The target is a DUF2019 domain-containing protein from Eubacteriales, or possibly just one domain of it.

Here is the target's sequence: MEQVQRLIEEFITACMRLQESEEAGDYKTTNLQYDKLKKIRANLRTIGKHAFEEIIPLISNENIYVRYNAAFSIIPIEPEKARNTLNEIANSRGIIAFTSKMTLQEWDNGNLKFD

And here is the 88-residue minibinder we start from: MSKLKEKFKNEKFPFFLKQLDAAIDFLEEEAEELGDDESLDEAIEKIEDKVEDVAENSSDEDEIEKALFKLLTEAVDIIEDYKEKKKQ

Our site brings together two largely helical stretches of the target, roughly E22 to N31 and A90 to E106. Every structure and binding outcome here comes from a prediction model, and none is measured. Each mutant is built on the running best and compared with it, and edits are always in the binder.

## Mutant 1

We begin with F to M at position 15 and Q to F at position 19, and predicted binding is reduced. Position 15 lies in a loop and 19 in helix 2. The model cannot place either the starting design or this mutant on the target with confidence, so there are no contacts to explain the drop.

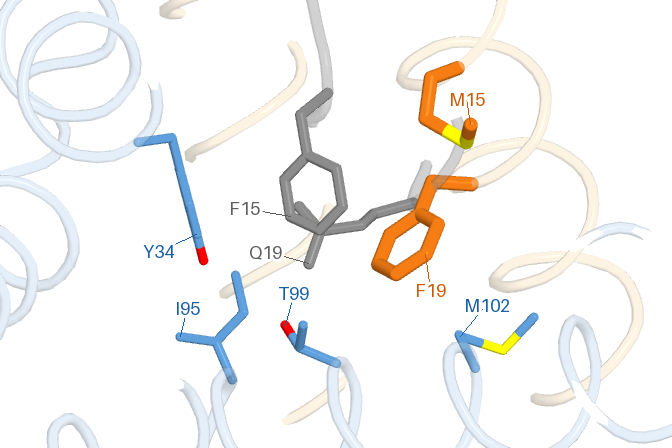
F to M at 15 and Q to F at 19, with old side chains gray, new ones orange, and target residues Y34, I95, T99 and M102 blue. In every panel, a dashed line is a polar contact in that particular model; the description keeps to bonds found in a majority of the models.

## Mutant 2

Next come Q to I at position 19 and E to V at position 65, in helix 4. This mutant is less likely to bind, by the model. Two polar side chains become branched and hydrophobic, but the placement remains uncertain, and so does the reason.

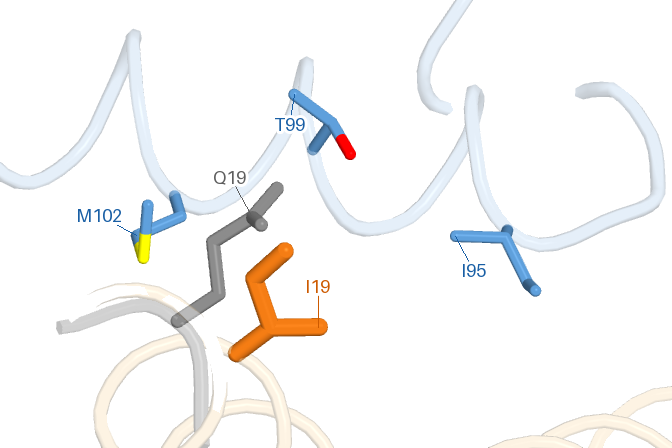
Q to I at 19, with target residues I95, T99 and M102.

## Mutant 3

With Q to M at position 19 and E to R at position 65, predicted affinity falls. A flexible hydrophobic side chain and a charge reversal still give no dependable complex to interpret. The starting design remains the running best.

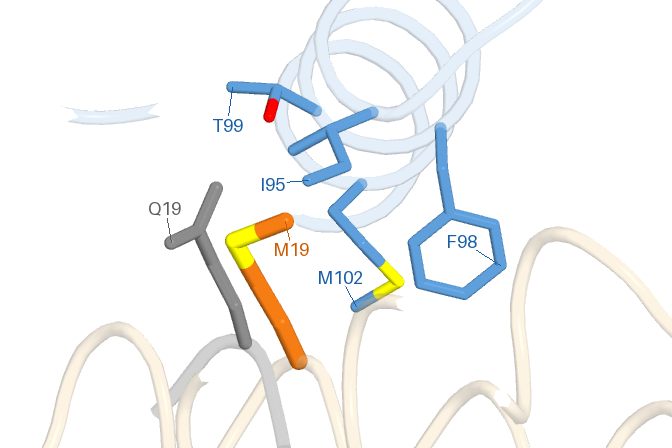
Q to M at 19, with target residues I95, F98, T99 and M102.

## Mutant 4

Now take F to E at position 13 and F to Y at position 16. Predicted binding is greatly improved, and the binder finally settles into a definite position. Its Y16, in helix 2, rests against target Y27, while E13, in a loop, has no lasting contact with the target.

Both edits add polarity, and tyrosine does so while keeping a ring to lay against another ring. That may suit this spot, though we cannot separate the two contributions. Both edits go into the new running best.

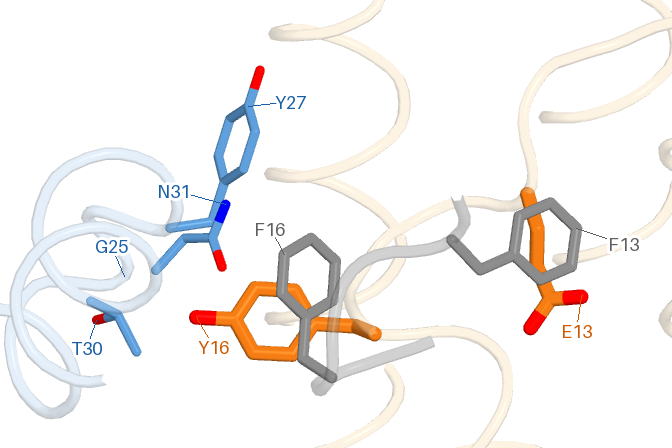
F to Y at 16 and F to E at 13, with target residues G25, Y27, T30 and N31.

## Mutant 5

Y to F at position 16, together with E to L at position 61, is predicted to weaken binding sharply. Binder Y16 and E61, the latter in helix 4, both lay against target Y27, and now the model loses track of where the binder sits. Each edit removes a polar group, suggesting that hydrophobic surface alone is not enough around Y27.

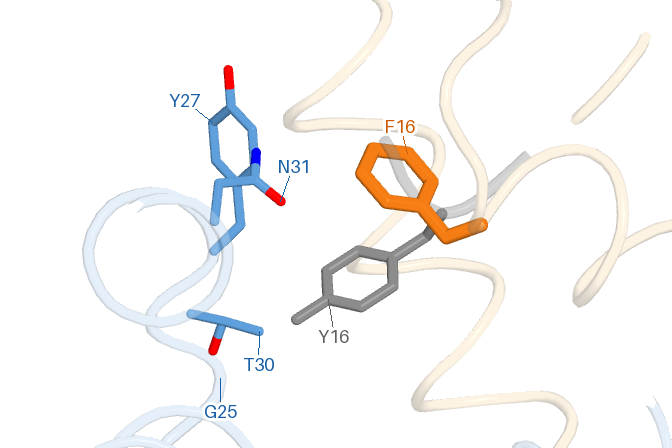
Y to F at 16, with target residues G25, Y27, T30 and N31.

## Mutant 6

Here we have Q to R at position 19 and D to L at position 41, and predicted affinity rises. The glutamine only grazed target I95, F98 and M102. Arginine, longer and positively charged, forms a salt bridge with target E22, hydrogen-bonds to T99 and lies along M102. Binder F15 also picks up target Y34, and binder K18 picks up M102.

Position 41, in helix 3, stays clear of the interface, so arginine is the likelier contributor, although it is not tested alone. We carry both edits forward.

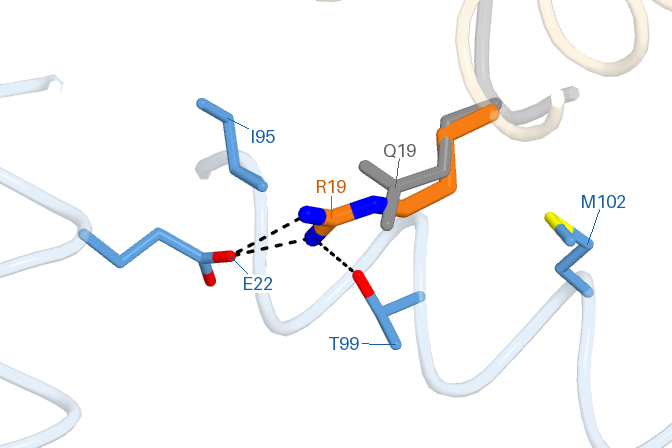
Q to R at 19, with target residues E22, I95, T99 and M102.

## Mutant 7

L to W at position 72 and K to V at position 83, both in helix 4, are predicted to diminish binding. Tryptophan touches target I95, just as leucine did, and valine removes a positive charge that sat close to target K101.

That sounds helpful, and binder Y16 even gains a hydrogen bond to the backbone of target G25. But binder K18 loses target M102 and its salt bridge with E106. Perhaps the bulky ring shifts the neighboring helix.

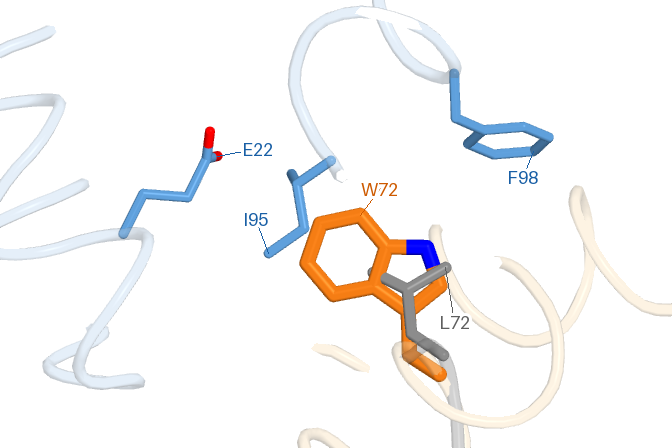
L to W at 72, with target residues E22, I95 and F98.

## Mutant 8

What about A to L at position 22 and K to D at position 83? Predicted binding is reduced. Aspartate turns the like-charge pairing with target K101 into a salt bridge. Meanwhile, in helix 2, the alanine touched target F98 and M102, whereas leucine keeps only M102, and binder R19 loses its hydrogen bond to target T99. A small side chain may be what lets this helix sit close.

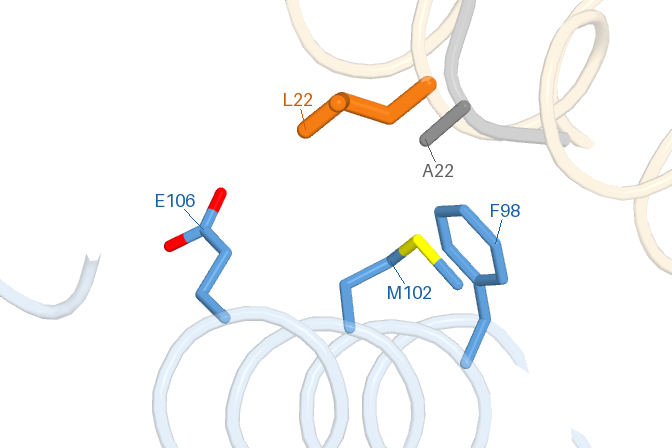
A to L at 22, with target residues F98, M102 and E106.

## Mutant 9

The mutant with K to F at position 18 and L to Y at position 72 is less likely to bind, by the model. Tyrosine keeps target I95 and adds F98. Phenylalanine, however, replaces neither the lysine's contact with target M102 nor its salt bridge with E106. Binder R19 also lets go of target E22, T99 and M102, so the losses along helix 2 plausibly outweigh the gain.

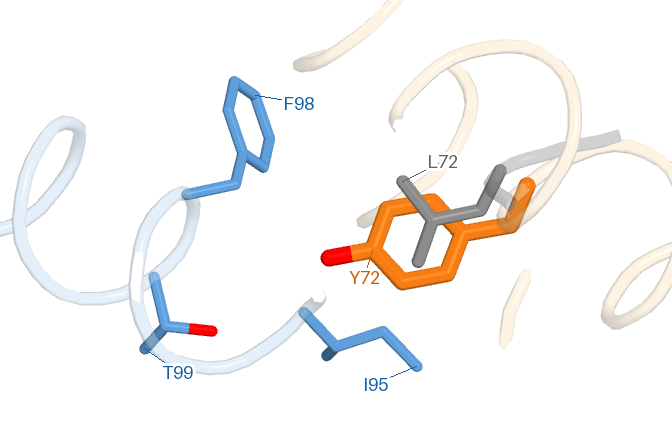
L to Y at 72, with target residues I95, F98 and T99.

## Mutant 10

We turn to F to L at position 69 and E to L at position 80, both in helix 4. Predicted affinity falls steeply. The phenylalanine spanned target E22, G25 and I95, and the smaller leucine misses E22. At 80, leucine still touches target R93, but cannot make glutamate's salt bridge with it or the hydrogen bond to the G94 backbone. Either loss could matter, and binder Y16's new hydrogen bond to target E22 does not compensate.

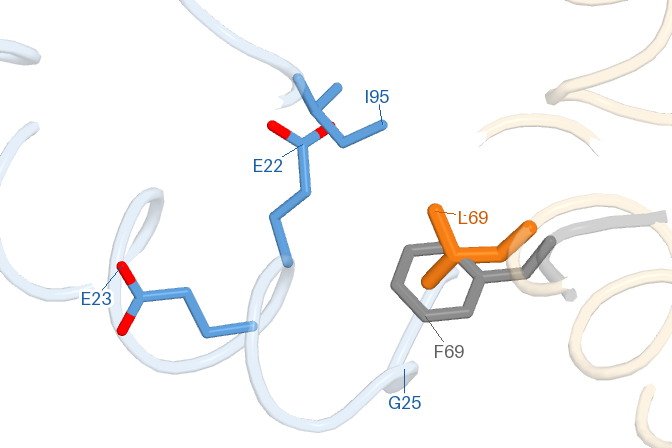
F to L at 69, with target residues E22, E23, G25 and I95.

## Mutant 11

Y to K at position 16 and F to H at position 69 are predicted to diminish binding greatly. The binder gives up the ring that met target Y27, and the ring against target E22, G25 and I95 becomes smaller and more polar. No reliable arrangement survives, so we cannot tell which edit costs more.

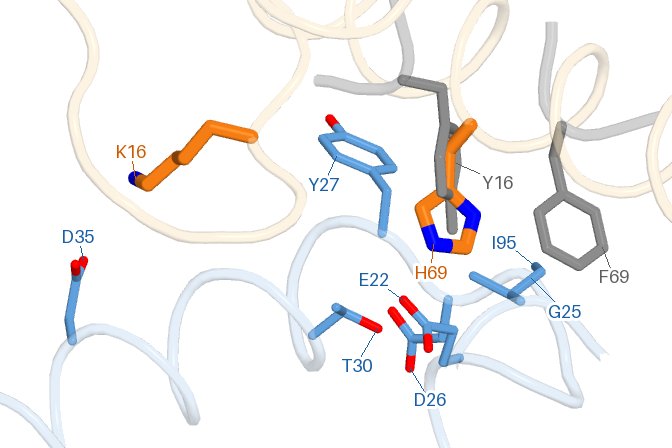
F to H at 69 and Y to K at 16, with target residues including E22, G25, Y27 and I95.

## Mutant 12

With E to R at position 61 and L to Q at position 72, the binder is far less likely to bind, by the model. Glutamate lay against target Y27 and hydrogen-bonded to it, while arginine finds no stable partner. Polar glutamine only brushes the hydrophobic target I95 that leucine covered. Binder R19 and A22 also lose target M102 and F98, respectively, suggesting that the loosening spreads to helix 2.

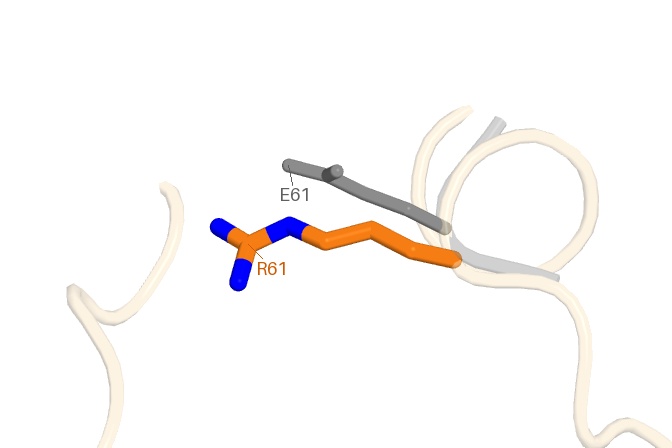
E to R at 61, with the old binder laid onto the new pose and no target residue near enough to draw.

## Mutant 13

Next are F to Y at position 26, in helix 2, and E to L at position 61. Predicted binding is reduced. Tyrosine keeps target K101 and adds F98. Leucine, which has no hydrogen-bonding group, hardly reaches target Y27, and binder K18 slips off target M102. The weaker hold on Y27 is a plausible cause.

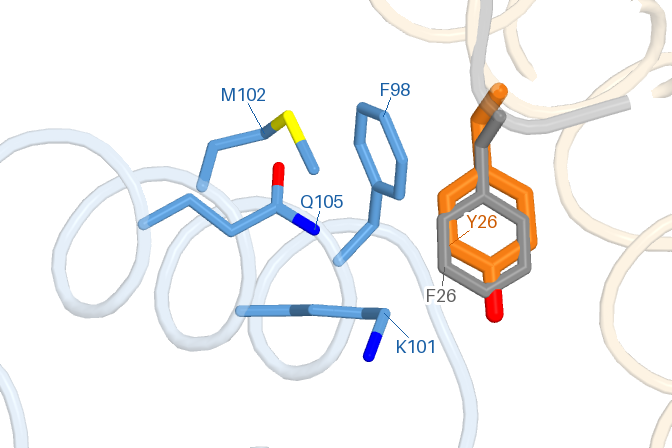
F to Y at 26, with target residues F98, K101, M102 and Q105.

## Mutant 14

Consider Y to M at position 16 and R to Q at position 19. The pair is predicted to weaken binding substantially. Methionine lacks tyrosine's flat face and only skims target Y27. Glutamine gives up arginine's contacts with target E22, T99 and M102 for a faint touch on F98. Helix 2 thus loosens on both stretches of the site at once.

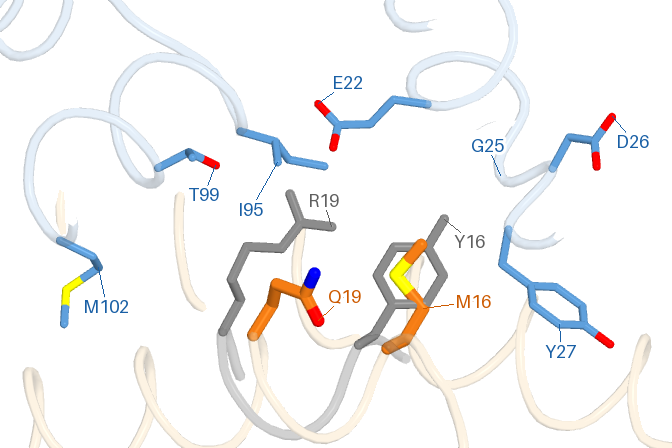
R to Q at 19 and Y to M at 16, with target residues including E22, Y27, T99 and M102.

## Mutant 15

For D to T at position 62 and F to W at position 69, predicted affinity falls a long way. The aspartate, in helix 4, hydrogen-bonded to target Y27 and formed a salt bridge with K28, and short, neutral threonine scarcely meets either. Tryptophan stays against target G25 and gains a hydrogen bond to the E22 backbone, but leaves I95. That new bond apparently cannot make up for the losses.

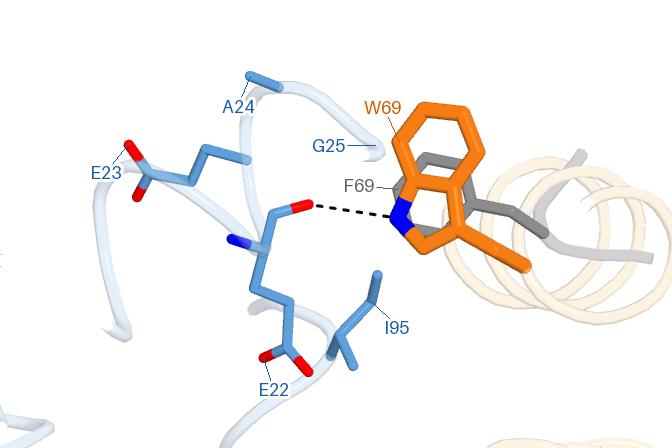
F to W at 69, with target residues E22, E23, A24, G25 and I95.

## Mutant 16

Now we try A to L at position 23 and E to Q at position 61, and predicted binding is greatly reduced. Leucine, in helix 2, touches target F98 as alanine did, but binder K18 loses target M102 and binder R19 loses its bond to T99, perhaps through crowding. Glutamine stays against target Y27 without the hydrogen bond. Since it nearly matches glutamate in shape, this hints that the carboxylate matters.

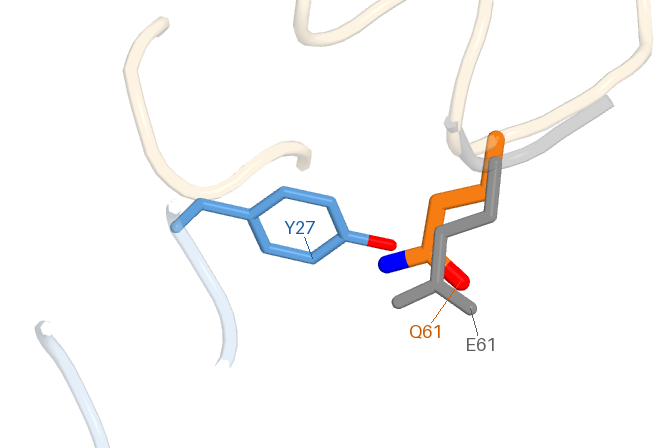
E to Q at 61, with target residue Y27.

## Mutant 17

F to Y at position 69 and E to D at position 80 are predicted to boost binding. Tyrosine keeps phenylalanine's hold on target G25 and I95, and hydrogen-bonds to the backbone of target E22 and E23. It seems to add a donor without spoiling the ring's fit.

The shorter aspartate still touches target R93 and bonds to the G94 backbone. It drops the salt bridge with R93, but binder D81 takes that over, and binder K83 gains a hydrogen bond to the backbone of target S92. Either edit may contribute, and both join the running best.

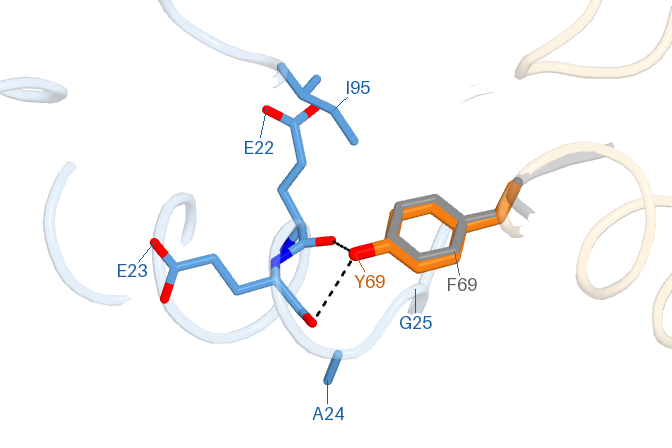
F to Y at 69, with target residues E22, E23, A24, G25 and I95.

## Mutant 18

With R to L at position 19 and E to D at position 65, predicted binding is essentially unchanged. Aspartate sits against target Y27 as glutamate did. Leucine trades arginine's contacts with target E22, T99 and M102 for one with F98, and binder K18 loses target M102 and E106. The contacts do not fully explain the tie, but hydrophobic contact may stand in for polar bonds here. The running best stays as it is.

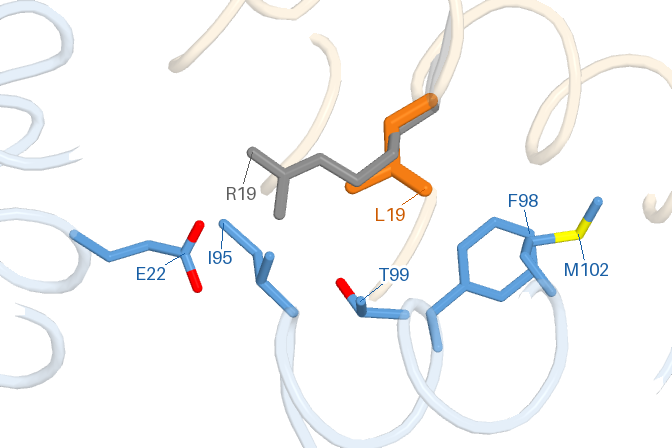
R to L at 19, with target residues E22, I95, F98, T99 and M102.

## What this target wants

The overall best is mutant 17, which carries E13, Y16, R19, L41, Y69 and D80. It has a confidently modelled interface and is far more likely to bind than the start, by the model.

Here is its sequence: MSKLKEKFKNEKEPFYLKRLDAAIDFLEEEAEELGDDESLLEAIEKIEDKVEDVAENSSDEDEIEKALYKLLTEAVDIIDDYKEKKKQ

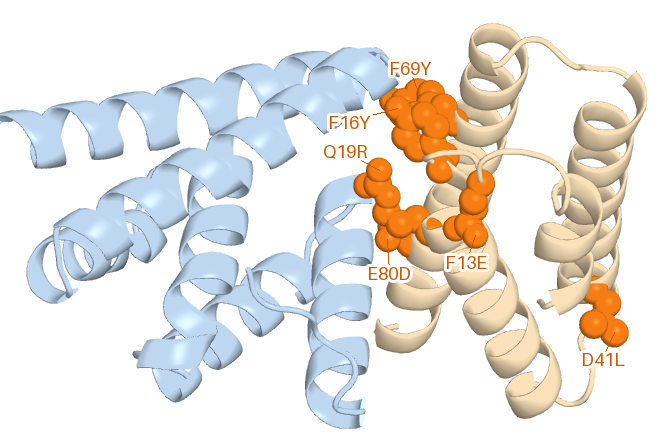
The whole final complex, with the target pale blue, the binder pale orange, and side chains that differ from the start as orange spheres.

Edits always came in pairs, so preferences at single positions are inferences. Around target Y27, the predictions favor rings and acids: binder F15 and Y16 for contact, E61 and D62 for hydrogen bonds, and an acid at 65. Binder D62 also pairs with target K28.

Across target I95, F98 and M102, they favor hydrophobic side chains that fit closely, with alanines at binder positions 22 and 23, leucine at 72, and F26, V76 and I79 alongside. Binder K18 and R19 reach the flanking target acids E106 and E22, although leucine at 19 does about as well in the one well-placed design that has it.

At binder position 69, they favor tyrosine, which combines contact with target I95 and hydrogen bonds to the target backbone. By the target's S92 to G94 loop, they favor acids at binder positions 80 and 81, and lysine at 83.

The predictions argue against losing the tyrosine at 16, neutralizing the acids at 61, 62 or 80, enlarging the alanines, or making 72 bulky or polar. They also caution against trusting one attractive new salt bridge or hydrogen bond when the rest of the interface loosens around it.